The binder, a nanobody, covers a surface of a DUF952 domain-containing protein from leotiomyceta where a polar, charged stretch adjoins a hydrophobic patch.

Target sequence: MAWSPPSPLPKYLYKILPTAPPSPIPETYPPSDLDKQDGFVHLSNAEQVPKIAGMFFAQAASLWVLKLRFSPQFEANTRWEGPMDGCAHLYGEFGAADVEGAREFTRPTVGGDGAESWASSMAQRDEEHAWLE

Starting nanobody: AVQLQASGGGFVQPGGSLRLSCAASGFTFDSGAMGWFRQAPGKEREFVSSISVYTDYANYADSVKGRFTISRDNSKNTVYLQMNSLRAEDTATYYCAKREPLFPFLSIFYWGQGTQVTVSS

Folding the sequences together gives this model.
């Protein structure tokens, strides 16, 4: 299912990772096996990240997230497809130049309602604003 | 229902070429990829190649990179695998697949029947 792009477009998109990303971040980020098989890089907006973590990382105590700047060049290769009013799918590559940051998220309790637990952990603020924006 | 019809397998000598085809029906090209997997006797099915339904964005297993080329013809809902410089280790049943991504960590596979590729002198 294809959607019109959101208006306004997000400033950032996020890549959820089960383990720490390569350090340093490569100039061209290697696609996961899932991304290779699906034919695009799976990305999420800030509201989608905790929901997806709850669905697929319910048994995980930690995960990593890459924060990507959503540039005009990035926009040209992005389609808005699938559930949750459209997930961003990058039909192309990204790399170190696109990455603003990487962050590990953890939670003290594994199991139960994973969506609520990840939502609480990811709402934590470094300063005046949430890291997922 | 999704149907995938693979064809083009056969017998070739090492160094030879074959072109596989996979015609698809029963779905709308709106996301994801089509591609190829293979399975040799006594081994697990392994990824070979995939191509996006909208772009020329393609991926390859390391073992075939530089020798195999995947392509698509959306007017025929068909993907092709051009296999060059074939080796004995490429002998396998080749399966066409369509991935239907629902969420970032969940996809549905639709599989076609296999087509046999045999590389021997």
């Amino acid at each position: 299912m294809a959607w019109s792009p959101p208006s306004p477009l997000p400033k950032y998109l996020y890549k959820i990772l089960p383990t720490a990303p390569p350090s340093p971040i490569p100039e061209t980020y290697p696609p996961s096996d899932l991304d290779k098989q699906d034919g695009f890089v799976h990305l999420s907006n800030a509201e989608q990240v905790p929901k997806i973590a709850g669905m697929f990382f319910a048994q995980a105590a930690s995960l990593w997230v890459l924060k990507l700047r959503f540039s005009p060049q990035f926009e040209a290769n992005t389609r808005w497809e699938g559930p949750m009013d459209g997930c961003a799918h990058l039909y192309g590559e990204f790399g170190a130049a696109d990455v603003e940051g990487a962050r590990e998220f953890t939670r003290p309790t594994v199991g139960g309602d994973g969506a609520e637990s990840w939502a609480s952990s990811m709402a934590q603020r470094d300063e005046e604003h949430a890291w997922l924006e | 229902a999704v149907q995938l019809q693979a064809s083009g397998g056969g017998f070739v000598q090492p160094g030879g070429s074959l072109r596989l085809s996979c015609a698809a029906s029963g779905f709308t090209f709106d996301s994801g990829a089509m591609g190829w997997f293979r399975q040799a006797p006594g081994k697990e099915r392994e990824f070979v190649s995939s191509i996006s339904v909208y772009t020329d964005y393609a991926n390859y297993a390391d073992s075939v990179k530089g020798r195999f080329t995947i392509s698509r013809d959306n007017s025929k809902n068909t993907v092709y695998l051009q296999m060059n410089s074939l080796r004995a280790e490429d002998t396998a049943t080749y399966y066409c697949a369509k991935r239907e991504p629902l969420f970032p960590f969940l996809s549905i596979f639709y599989w076609g029947q296999g087509t046999q590729v045999t590389v021997s002198s």

Numbering runs sequentially along each chain, not by an antibody scheme, and residues are the binder's unless marked as the target's. Initially, all three CDR loops and the framework meet target K36 to G39, while CDR3 also reaches target I52, M55 and F56. Every structure and binding effect here is computed, not measured. Each mutant is made from, and compared with, the best design so far, called the baseline.

## Mutant 1

What do N59F and F105V do?

Prediction: Predicted affinity falls. N59 lay against target K36, and F105 against target I16, I52, F56 and F57. The mutant cannot be placed reliably, but valine may be too short for that patch.

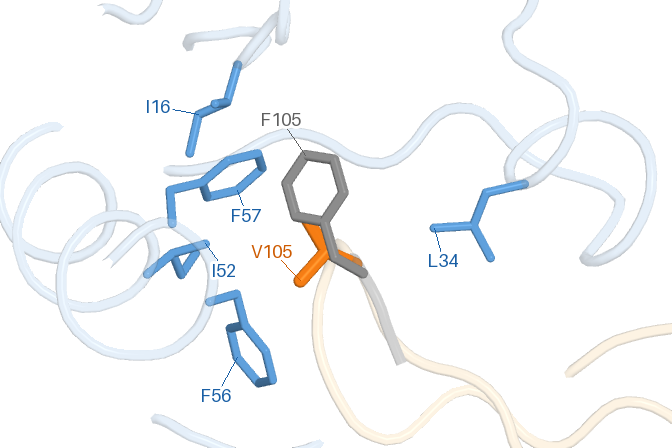
F105V near target I16, I52, F56 and F57, with the old side chain gray, the new one orange and target residues blue. Only one of the repeated predictions is pictured each time, with dashes for its possible hydrogen bonds; the text follows the consensus of the predictions, so the two can differ.

## Mutant 2

How do Y54R and F105Y fare?

Prediction: Predicted affinity rises, making this the baseline. Position 54 trades target R79 for a hydrogen bond to the target G39 backbone. Position 105 stays on target F56 and F57 but exchanges I16 and I52 for L34. The pose shifts, losing framework contacts and adding a possibly helpful salt bridge between D30 and target R79.

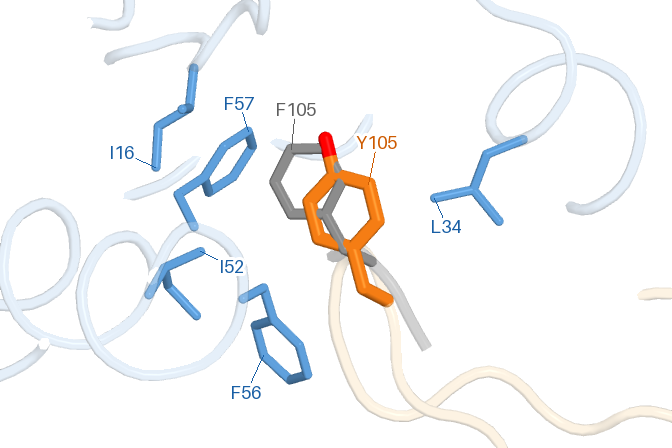
F105Y amid target I16, L34, I52, F56 and F57.

## Mutant 3

What follows from S50T, Y57F and Y105M?

Prediction: The edits are predicted to be damaging. S50 and Y57 hydrogen-bonded to target Q37 and D33 respectively, and Y105 touched target L34, F56 and F57. No dependable pose emerges, though the missing hydroxyl at 57 or ring at 105 could matter.

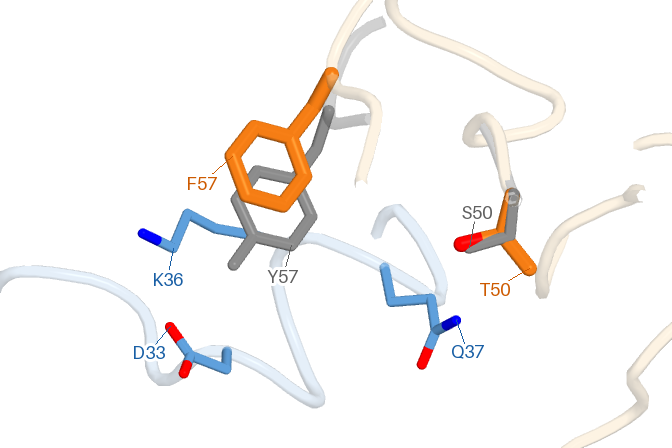
Y57F and S50T laid onto the baseline's pose, beside target D33, K36 and Q37.

## Mutant 4

What happens with F103G and Y105G?

Prediction: Predicted affinity falls sharply. F103 rested on target M55, F56 and P83, and Y105 on target L34, F56 and F57. The new pose is uncertain, but glycines presumably leave this nonpolar surface uncovered.

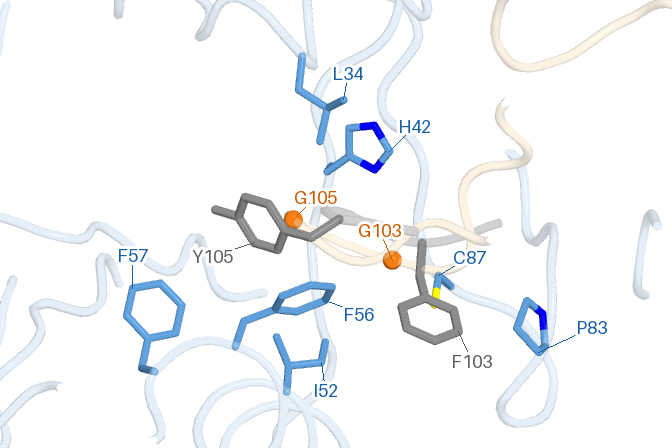
F103G and Y105G near target L34, F56, F57 and P83.

## Mutant 5

How does the complex respond to R54A and F103N?

Prediction: The pair is predicted to destabilize it greatly. Alanine cannot reproduce R54's hydrogen bond to target G39, and polar asparagine probably suits target M55, F56 and P83 less than phenylalanine. The mutant's contacts remain unresolved.

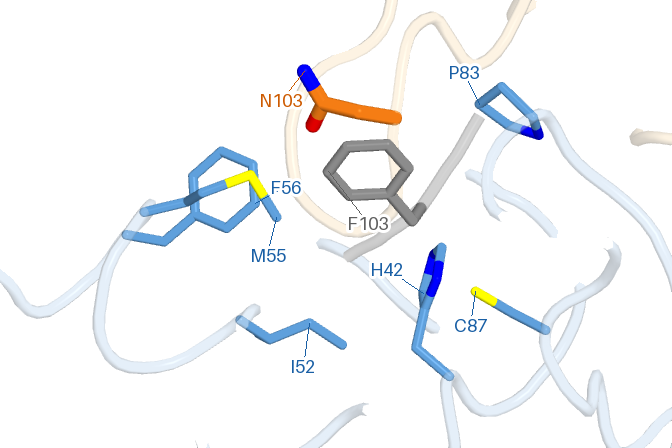
F103N beside target M55, F56 and P83.

## Mutant 6

What comes of V53I, E100V and P104Y?

Prediction: Predicted affinity is much higher, and all three edits enter the baseline. P104 touched target H42 and I52; tyrosine also reaches target F56 and F57, plausibly filling the patch better. Positions 53 and 100 lack stable contacts before and after, but may contribute indirectly. Elsewhere, S50 loses its hydrogen bond, and R54 nears the likewise positive target R79.

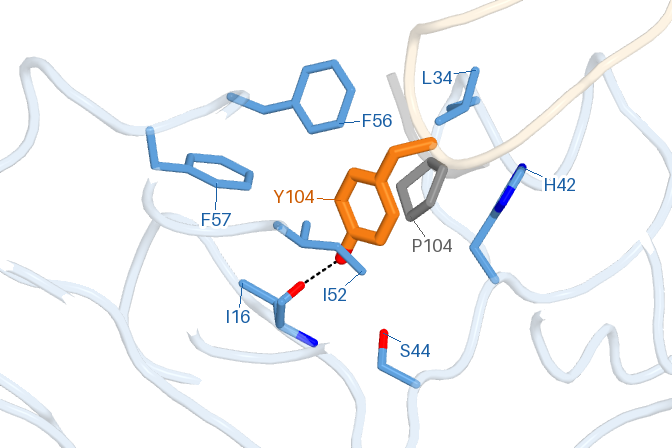
P104Y among target H42, I52, F56 and F57.

## Mutant 7

What is the effect of R54Y and Y105F?

Prediction: By the model, this mutant is far less likely to bind. Position 54 leaves target G39 to lie against target R79, and position 105 adds target F57. Framework contacts return as the pose shifts, but D30's salt bridge and G32's backbone bond to target D38 vanish. With mutant 2, this suggests that R54 and Y105, as a pair, favor a pose anchored through CDR1.

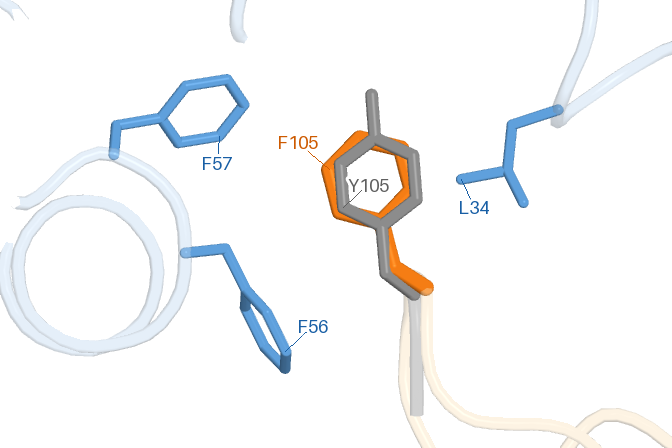
Y105F next to target L34, F56 and F57.

## Mutant 8

Where do D30N, G32S and F103P lead?

Prediction: Predicted affinity is far lower. Neutral asparagine cannot keep D30's salt bridge to target R79, serine may disturb G32's bond to target D38, and proline removes the aromatic ring from target M55, F56, P83, M84 and C87. There is no trustworthy pose to check against.

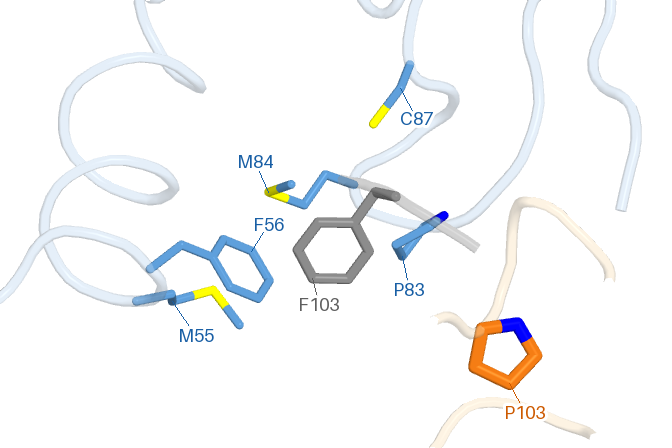
F103P overlaid on the baseline's pose, with target M55, F56, P83, M84 and C87.

## Mutant 9

How do G32K and R99N affect binding?

Prediction: They are predicted to be severely damaging. Both positions held target D38, G32 through its backbone and R99 through a salt bridge. The pose is unsettled, but asparagine lacks the charge and lysine may crowd the backbone.

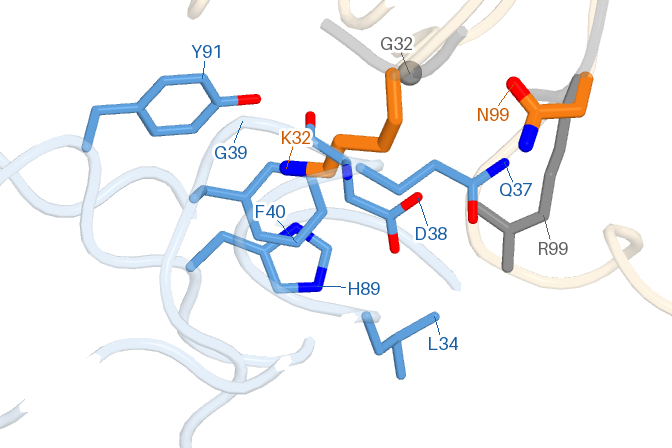
G32K and R99N superimposed on the baseline's pose, near target Q37, D38 and F40.

## Mutant 10

What about G32N, T55L and L102W?

Prediction: Predicted affinity falls steeply. G32 and T55 bonded to the backbone of target D38 and K36 respectively, while L102 only grazed target G82 and P83. Added bulk or the lost threonine hydroxyl could be responsible, although the model finds no firm placement.

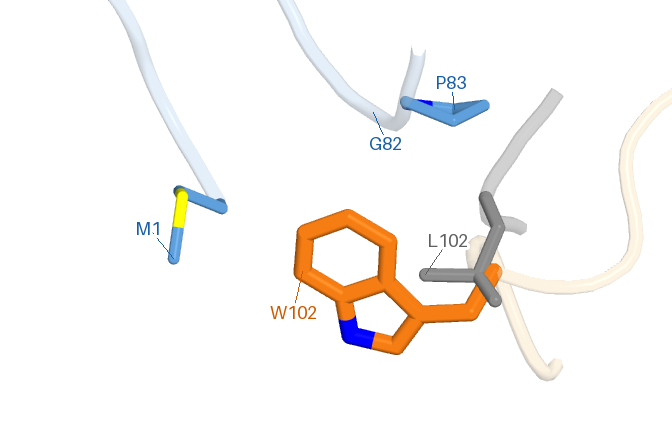
L102W beside target M1, G82 and P83.

## Mutant 11

What results from S52G and Y57A?

Prediction: The edits are predicted to destabilize the complex strongly. S52 hydrogen-bonded to the backbone of target K36 and Q37, while Y57 covered both and bonded to target D33. Neither replacement keeps a lasting contact, and T55 loses its bond too, suggesting that these CDR2 residues support one another.

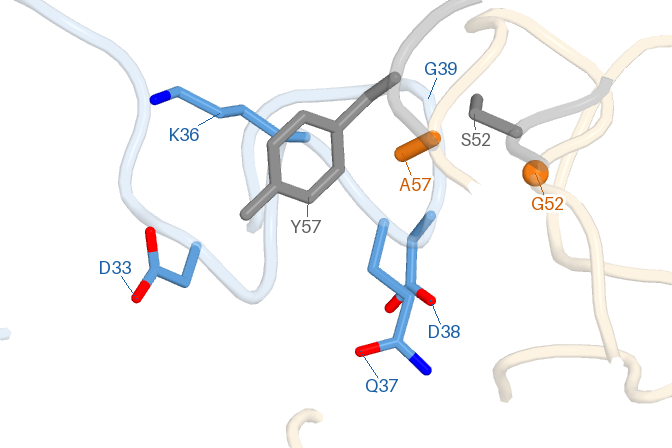
S52G and Y57A facing target D33, K36 and Q37.

## Mutant 12

How do S31N, R99N and Y104S turn out?

Prediction: Binding becomes much less likely, by the model. S31 touched target F40, R99 paired with target D38, and Y104 spanned target H42, I52, F56 and F57. Losing both a charge and a ring is a plausible cause, with no reliable pose to confirm it.

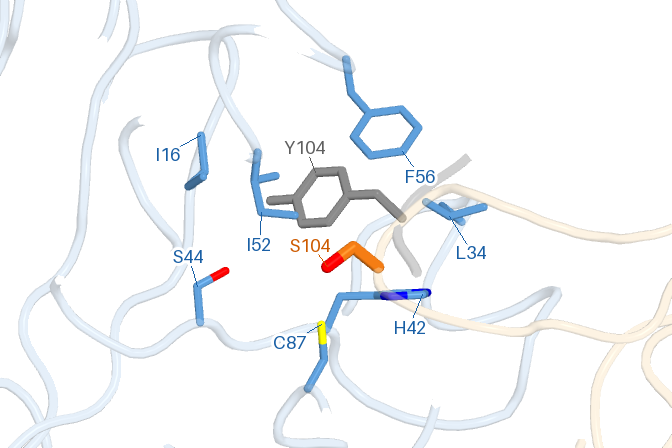
Y104S near target H42, I52 and F56.

## Mutant 13

What changes with S31F and Y57F?

Prediction: Predicted affinity is lower. Position 31 still touches only target F40. Phenylalanine at 57 retains target K36 and Q37 but loses target D33, so the tyrosine hydroxyl may help, although neither edit is tested alone.

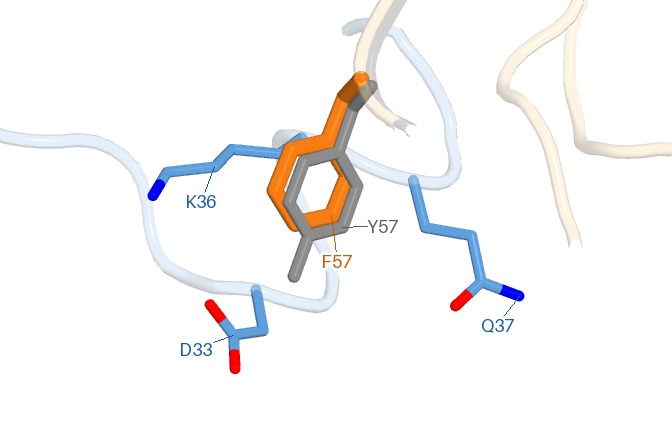
Y57F alongside target D33, K36 and Q37.

## Mutant 14

What do R54H and F103P bring?

Prediction: A large fall in predicted affinity follows. R54 lay against target G39 and Y91, and F103 bridged target M55 and F56 to target P83, M84 and C87. The new contacts are uncertain, but proline probably cannot span that surface and may reshape CDR3.

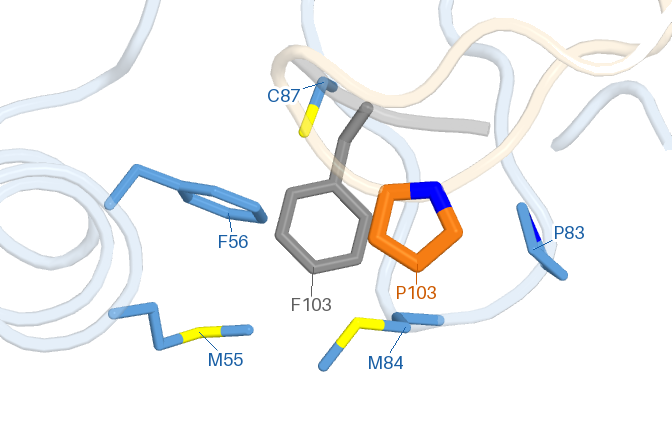
F103P with target M55, F56, P83, M84 and C87.

## Mutant 15

How do S31R and F109N play out?

Prediction: The pair is predicted to be advantageous and is kept. Arginine preserves serine's contact with target F40, adds target Y91 and forms a salt bridge with target E81, a plausible source of the gain. Position 109 has no persistent contact either way, leaving its role unexplained. Y104 gains a hydrogen bond to target S44 but leaves target F57, and R54's charge no longer sits near target R79.

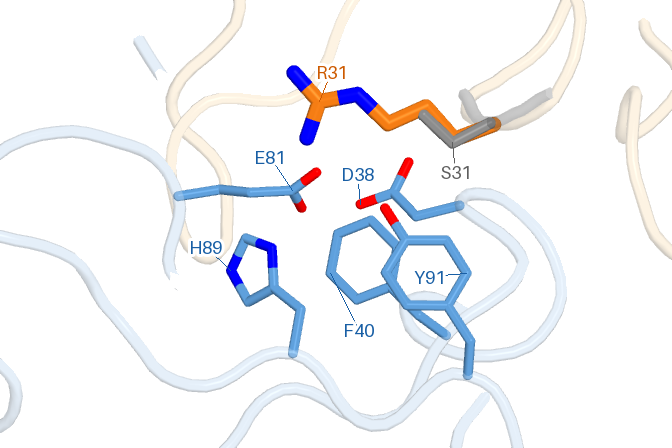
S31R among target F40, E81 and Y91.

## What the predictions favor

Mutant 15 is the best design overall, with a confidently modelled interface and much higher predicted affinity than the start. It carries S31R, V53I, Y54R, E100V, P104Y, F105Y and F109N.

Final sequence: AVQLQASGGGFVQPGGSLRLSCAASGFTFDRGAMGWFRQAPGKEREFVSSISIRTDYANYADSVKGRFTISRDNSKNTVYLQMNSLRAEDTATYYCAKRVPLFYYLSINYWGQGTQVTVSS

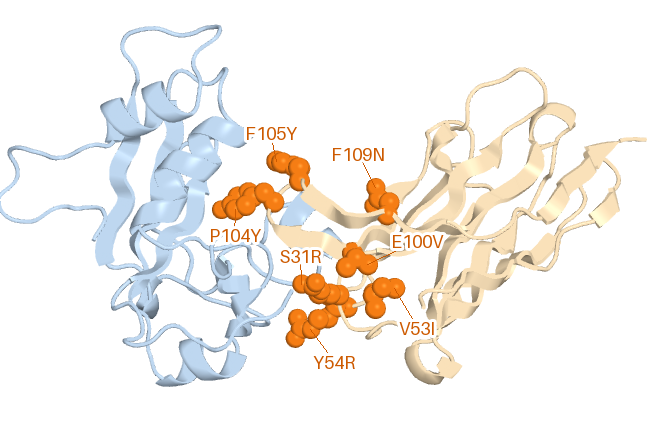
The whole final complex, with the target pale blue, the binder pale orange and side chains that differ from the start as orange spheres.

Because edits always come in groups, preferences at single positions are inferences. On the hydrophobic patch, the predictions favor three aromatic rings, F103, Y104 and Y105, gathered around target F56. They also favor complementary charges: D30 for target R79, R31 for target E81 and R99 for target D38. Along target K36 to G39, they favor glycine at 32, small hydroxyl side chains at 52 and 55 and arginine at 54, all hydrogen-bonding to the target backbone, with tyrosine at 57 alongside.

The predictions argue against replacing the CDR3 aromatics with small or nonaromatic residues, enlarging G32, neutralizing D30 or R99, and stripping the CDR2 side chains that hold the polar stretch.